Shaping a Minibinder Against a Rufibacter Lipocalin-like Protein

A phenylalanine, set in a loop beside a run of hydrophobic residues, marked the binding site on the target, a lipocalin-like domain-containing protein from Rufibacter.

Target sequence: MKNLSSLFLLLCSMLSFTACSSDDEDDNAAAHLVNKKWQLAEAKVTSPLPIDFYEDLTTCEKDNTLEFKDNNILLLDEGPSKCNPDDAQQEQGAWSISGTTLTLSGVDLGLPISEIKLTVTESSATTLKGTFQETYQGTPVKGKVALKAL

Starting minibinder, 71 residues: QQQQQLRKVRRLRRKARADAAKAKSQKAKNKLRMLDRQLAVINDYIEEQGGSDEYDAFLDLWDEMIDKAAQ

Predicted structure:
């Protein structure tokens, strides 16, 4: 047996140990999100009653973009069409990923919850989709969010 | 139940509009107006489909969001 083969197995073991801090699916979702601009494509509650809140947005609200910074800052940009010229051009929130859960806070996606915990169901270079469920006063509130890359 | 829940929606809409009229920032006004538009959609759904036991707790989310936006 060659010494090089034994050393390679040890290095692979140590590399696997150091890489245990991230799963491929988590890395893929975060890697797709960072360093590009996204727009809301779907925002709805599905339970207790089915409401499509994306349809309720105005054209200038649909223009808003999200950018996921690698320091966990989420930037909301009003885009080229501000709904009000006196509004700030950008506002800041936060994002994080833990397992398949994407957490968004400090931004308004038109949903009845202030911190959105999405279970990611699709993540690609152009699309992110997730579902949420929060129990409020014993009532499950369920819904869907989709983002599209620009 | 339907009529009681529609009365709750109308009360929340009046609250959102009153708070929007006195809000000091345009961001707060915009949020409160969005919440009012969403309540209009909920109102139409309840009018067409009737009420349900779950809707009171669901509507309390709007009450909470209106309070937060008005701060």
């Amino acid at each position: 047996m060659k010494n090089l083969s034994s050393l390679f197995l040890l290095l692979c073991s140590m590399l696997s140990f150091t890489a245990c801090s991230s799963d491929d699916e988590d890395d893929n979702a975060a890697a797709h999100l960072v360093n590009k601009k996204w727009q809301l494509a779907e925002a709805k509650v599905t339970s207790p009653l089915p409401i499509d809140f994306y349809e309720d947005l105005t054209t200038c609200e649909k223009d808003n973009t999200l950018e996921f910074k690698d320091n966990n800052i989420l930037l909301l940009d009003e885009g080229p069409s501000k709904c009000n010229p006196d509004d700030a051009q950008q506002e800041q929130g936060a994002w994080s990923i833990s397992g398949t859960t994407l957490t968004l806070s400090g931004v308004d996606l038109g949903l009845p919850i202030s911190e959105i915990k999405l279970t990611v169901t699709e993540s690609s270079a152009t699309t992110l989709k997730g579902t949420f469920q929060e129990t409020y006063q014993g009532t499950p509130v369920k819904g869907k969010v989709a983002l599209k890359a620009l | 139940q339907q009529q009681q829940q529609l009365r709750k929606v109308r009360r929340l809409r009046r609250k959102a509009r009153a708070d929007a009229a006195k809000a000091k920032s345009q961001k707060a006004k915009n949020k409160l107006r969005m919440l009012d538009r969403q309540l209009a959609v909920i109102n139409d759904y309840i009018e067409e489909q009737g009420g349900s036991d779950e809707y009171d707790a669901f509507l309390d989310l709007w009450d909470e969001m209106i309070d937060k936006a008005a701060q």

That phenylalanine was target F53. The binder's second and third helices met it and its neighbours P48, L49 and I51, with helix 2 also reaching several acidic residues and helix 3 reaching target Y136 and Q137. All structures and changes in binding were computed, and none came from an experiment. Each step made one mutation in the baseline, the best design up to that point.

1. E54→R reversed the charge of a helix 3 residue that lay against target P48 and T139. Put simply, the mutation was predicted to make the binder stick far more tightly, and it entered the baseline. Arginine kept both contacts and added a hydrogen bond to target S47, which may have anchored the helix to the hydrophobic loop.

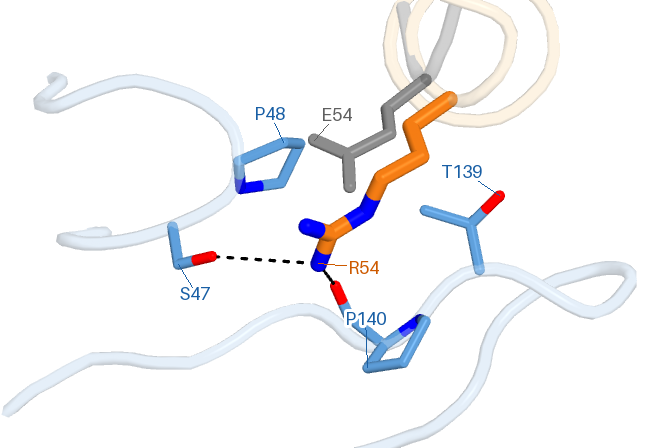
E54→R, with the old side chain in gray, the new in orange, and target S47, P48, T139 and P140 in blue. Here and below, any dashes link polar atoms that lie close in one sampled model; the text goes by what most predictions agree on, which may be fewer bonds.

2. D60→N removed a negative charge from helix 3, where aspartate had only grazed target Y136 and Q137. In its presence, modelled binding appeared enhanced, and the mutation was kept. Asparagine settled against both residues and hydrogen-bonded to Q137, probably because an amide can donate hydrogen bonds as well as accept them.

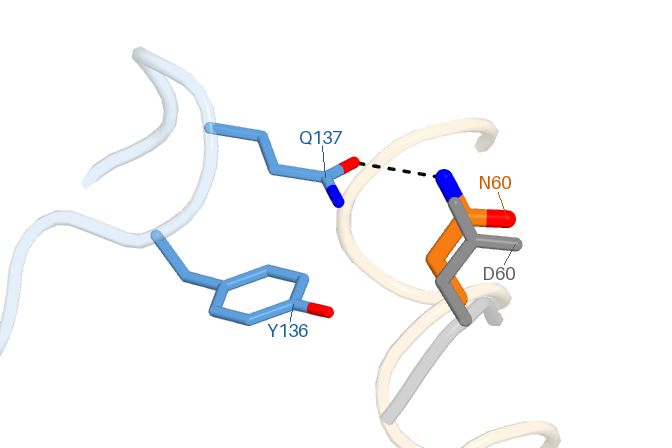
D60→N beside target Y136 and Q137.

3. A57→G deleted a helix 3 methyl group that brushed target Y136, Q137 and T139. Under this mutation, predicted binding was far worse, so alanine stayed. Glycine lost touch with Q137 and the binder shifted on the target, perhaps because such a flexible residue loosened the helix.

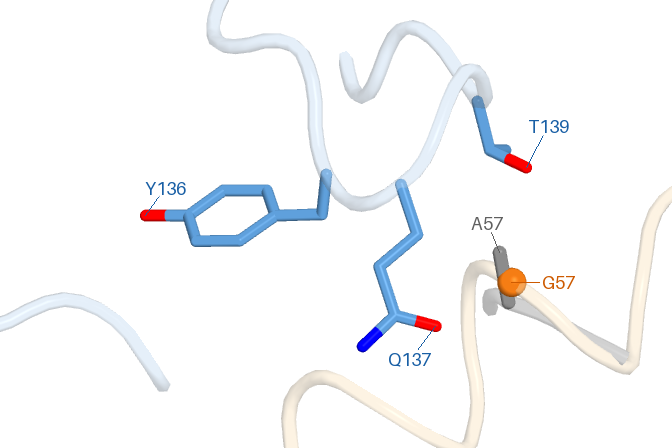
A57→G near target Y136, Q137 and T139.

4. A57→P replaced the same lightly touching alanine with proline. For this variant, computed affinity fell steeply relative to the baseline, which stood. Proline rested on target T139, and the binder again moved. Lacking a backbone amide hydrogen, proline probably distorted helix 3.

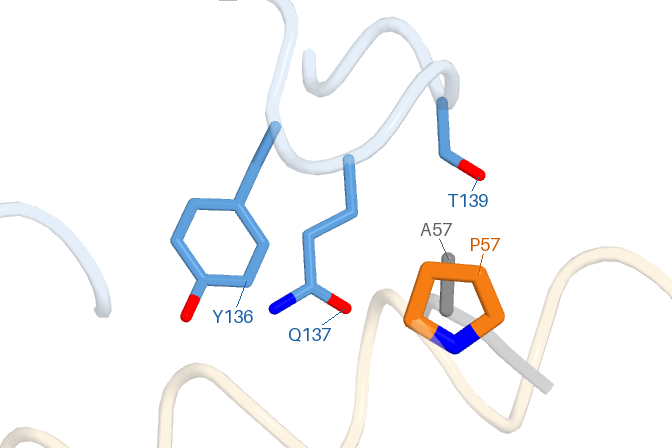
A57→P near target Y136, Q137 and T139.

5. Q38→N shortened a helix 2 residue that contacted target I51 and F53 and hydrogen-bonded to the D52 backbone. The binder was predicted to hold on more tightly, and this became the baseline. Asparagine kept I51 and F53 but gave up the hydrogen bond, while binder K27 and K31 gained salt bridges to target D87 and D108, respectively. The shorter amide may have let the helix sit more favorably.

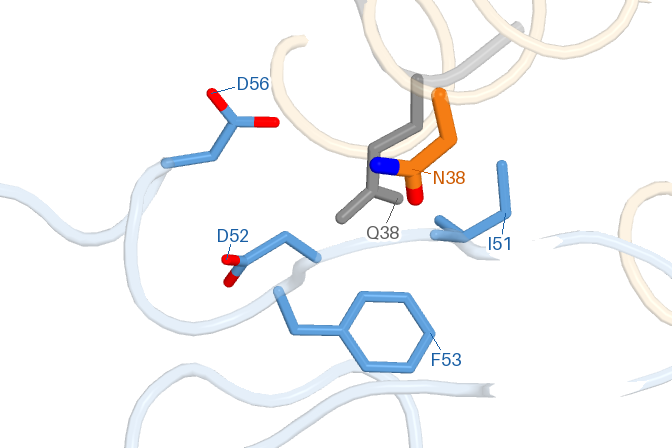
Q38→N with target I51, D52, F53 and D56.

6. N38→V put a branched hydrocarbon where asparagine met target I51 and F53. With valine present, modelled binding appeared greatly diminished, and asparagine was retained. Valine reached only I51, and nearby binder M34 lost target L57. Branching close to the backbone may have unsettled the helix's fit.

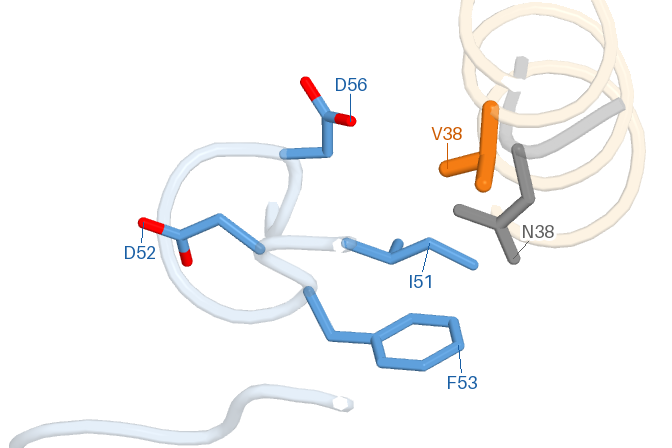
N38→V with target I51, D52, F53 and D56.

7. R37→S trimmed a helix 2 arginine that held target D56 through packing, a salt bridge and a hydrogen bond to its backbone. Under this mutation, predicted binding was essentially unaffected, and the baseline stood. Serine made a hydrogen bond to D56, suggesting that the salt bridge was dispensable.

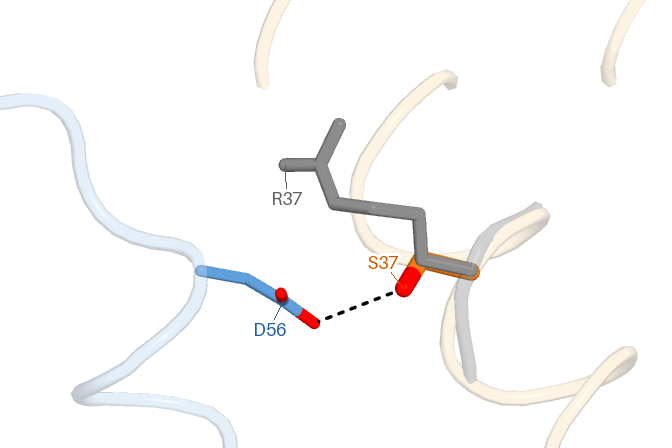
R37→S opposite target D56.

8. N60→S shortened the helix 3 residue that touched and hydrogen-bonded to target Q137. For this variant, expected affinity dropped far below the baseline, and the mutation was discarded. Serine only skimmed target Y136 and Q137, apparently too short to preserve the hydrogen bond.

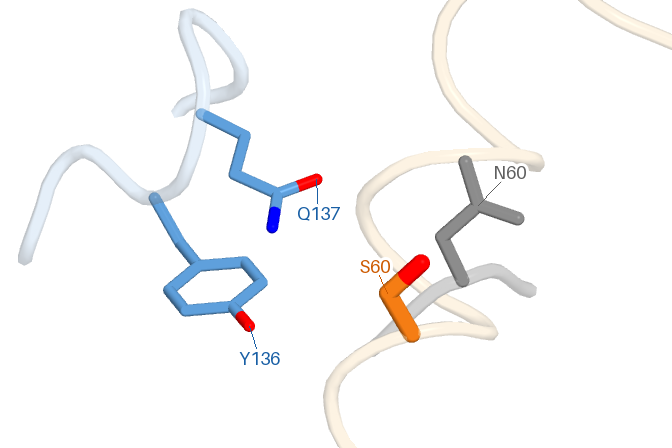
N60→S beside target Y136 and Q137.

9. W62→Y exchanged aromatic rings on helix 3, where tryptophan leaned on target I51 and F53. Put simply, the binder was predicted to stick much less tightly, so tryptophan stayed. Tyrosine scarcely reached either residue, which suggested that this hydrophobic patch needed the broader indole ring.

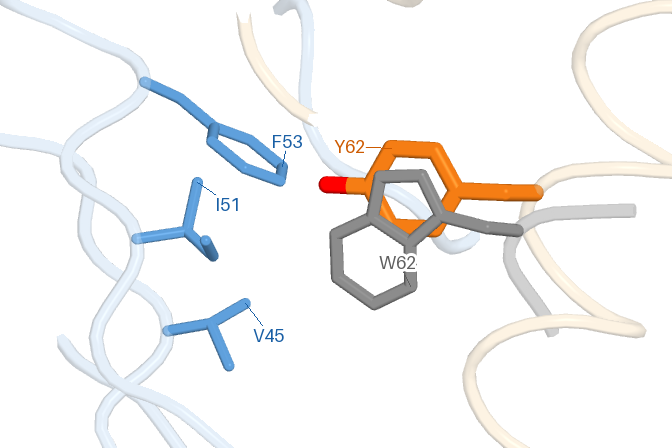
W62→Y with target V45, I51 and F53.

10. M65→W enlarged a residue late in helix 3 that rested on target P112. In its presence, computed binding appeared unaffected, and methionine remained. Tryptophan touched target F53 and I113 as well as P112, but binder K27 lost its salt bridge to target D87. The added packing seemed to offer little net benefit.

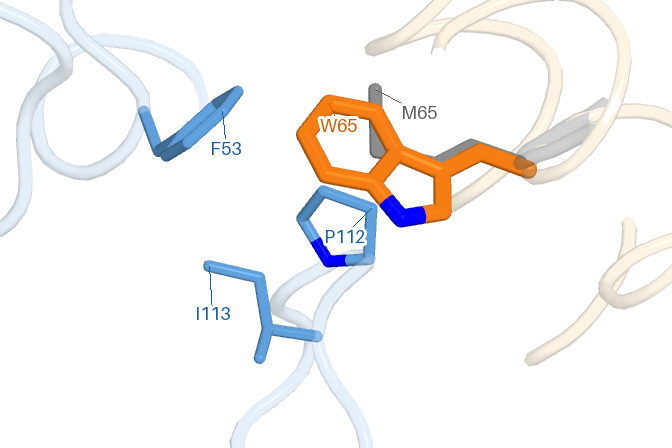
M65→W with target F53, P112 and I113.

11. Q26→P placed proline near the start of helix 2, where glutamine had faint contact with target N84. Under this mutation, modelled binding was about the same, and it was not adopted. Proline lay against N84 and was probably tolerated because a helix's first turn does not need its missing amide hydrogen.

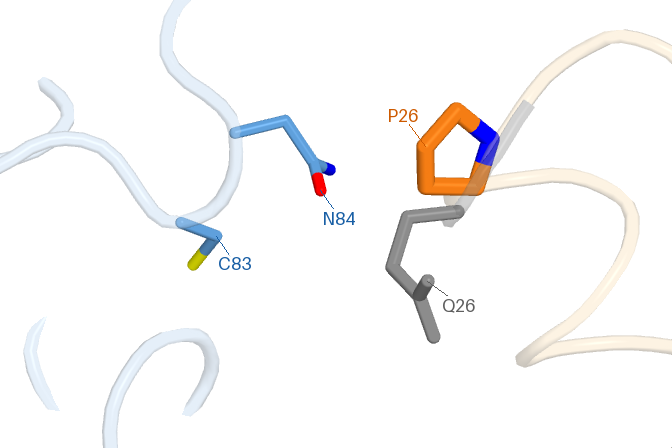
Q26→P beside target C83 and N84.

12. Y45→K replaced a helix 2 ring that covered target L49 and P50. For this variant, predicted affinity stayed level with the baseline, which was kept. Lysine touched only L49, so the ring and its contact with P50 apparently mattered little.

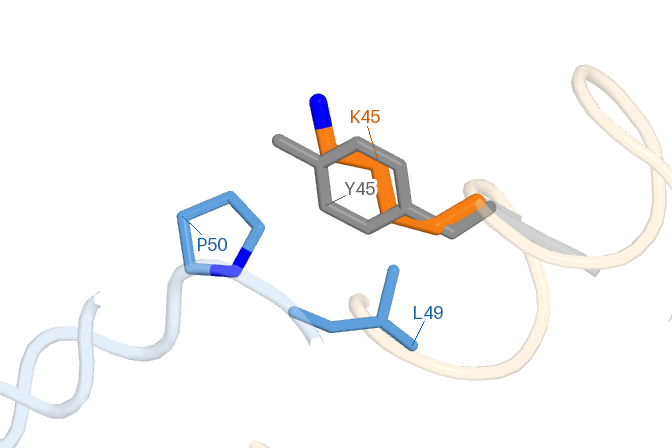
Y45→K next to target L49 and P50.

13. I42→L moved the branch point of a helix 2 side chain nestled against target L49 and I51. The binder was expected to stick about as before, and isoleucine stayed. Leucine kept both contacts, although binder F58 lost target I51. Similar hydrophobic bulk seemed sufficient.

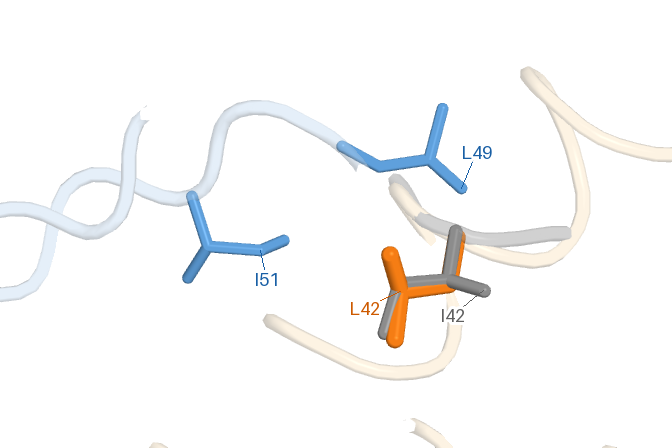
I42→L next to target L49 and I51.

14. Y45→R put arginine in place of the tyrosine over target L49 and P50. With arginine present, modelled binding appeared unchanged, and the baseline held. Both contacts survived, suggesting that a long side chain's hydrocarbon stem could stand in for the ring.

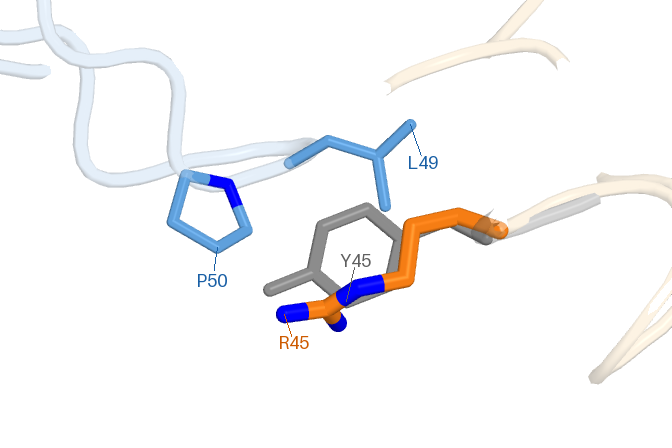
Y45→R next to target L49 and P50.

15. M34→R introduced a charge on helix 2, where methionine sat among target F53, D56, L57 and P112. Under this mutation, predicted binding was worse, and methionine was retained. Arginine kept D56 and L57 and formed a salt bridge with target E61, but left F53 and P112. The ion pair probably did not repay the lost hydrophobic packing.

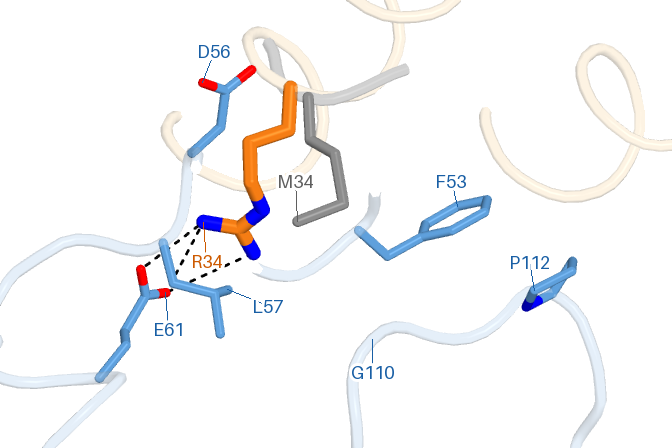
M34→R among target F53, D56, L57, E61 and P112.

16. N38→I substituted isoleucine for the asparagine against target I51 and F53. For this variant, computed affinity fell sharply, leaving the baseline in place. Isoleucine touched both residues, but binder R37 and V41 lost their packing against target D56 and I51, respectively. As with valine, a branched nonpolar side chain seemed to disturb its neighbours.

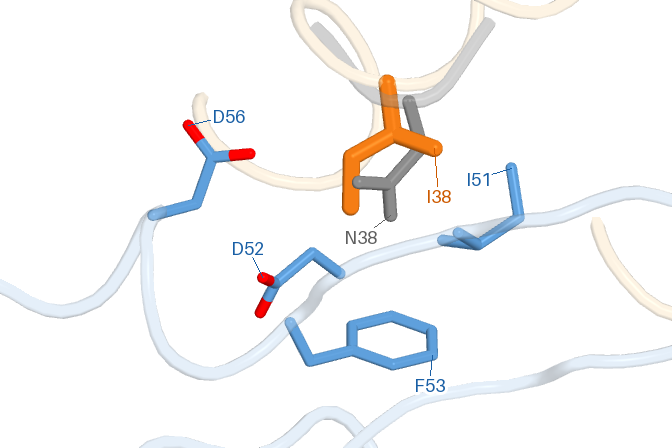
N38→I with target I51, D52, F53 and D56.

17. M65→F set a phenyl ring where methionine met target P112. Put simply, the predicted grip was much as before, and the mutation was not kept. Phenylalanine held P112 and added target I113. As with tryptophan, extra bulk appeared acceptable but unnecessary.

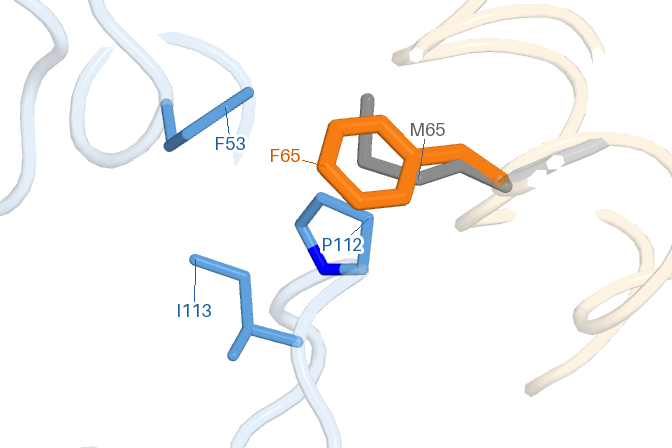
M65→F with target F53, P112 and I113.

18. R37→K preserved the charge of the helix 2 residue paired with target D56. In its presence, computed binding appeared unaffected, and arginine remained. Lysine lay against D56 without a salt bridge or hydrogen bond, again implying that those interactions contributed little.

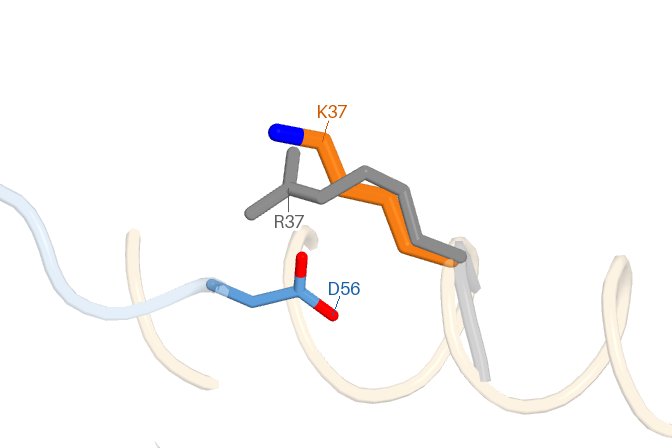
R37→K opposite target D56.

19. A57→F enlarged the helix 3 alanine, which by then rested against target Q137. Under this mutation, predicted binding was far worse, and alanine stayed. Phenylalanine contacted target P48, Y136, T139 and V141, but the binder shifted and its K27 lost salt bridges to target E78 and D87. The ring probably wedged the binder out of position.

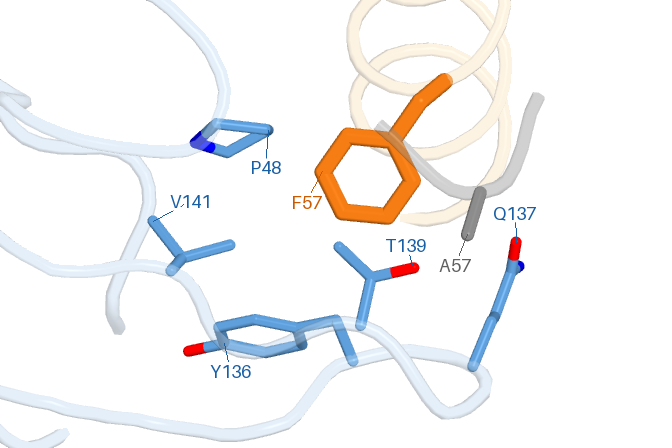
A57→F among target P48, Y136, Q137, T139 and V141.

The best design overall came from step 5. It carried E54→R, D60→N and Q38→N, and was predicted to bind far better than the starting binder, with a confidently modelled interface.

Final sequence: QQQQQLRKVRRLRRKARADAAKAKSQKAKNKLRMLDRNLAVINDYIEEQGGSDRYDAFLNLWDEMIDKAAQ

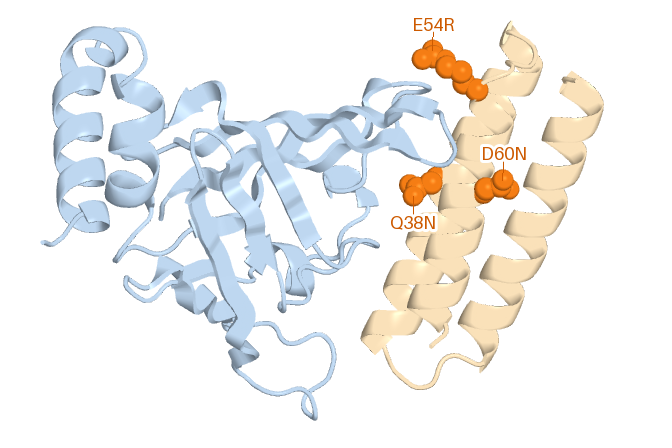
The final complex, with the target in pale blue, the binder in pale orange and the mutated side chains N38, R54 and N60 as orange spheres.

The predictions favored a hydrophobic centre over target I51 and F53, served by a broad tryptophan at binder position 62 and a flexible, nonpolar methionine at 34. Around it they favored well-fitted polar residues: asparagine at 38, arginine at 54 beside target S47 and P48, and asparagine at 60 to reach target Q137. Binder F58 lay against the hydrophobic loop, and K27 and K31 paired with the target's acidic residues, though these three were never mutated. Binder positions 26, 37, 42, 45 and 65 accepted the substitutions tried without gain.

The predictions disfavored glycine, proline or a bulky ring in place of the small, helix-forming A57, as well as valine or isoleucine at 38, arginine at 34, serine at 60 and tyrosine at 62. A side chain that suited its space and left its neighbours seated appeared to matter more than one that simply touched more of the target.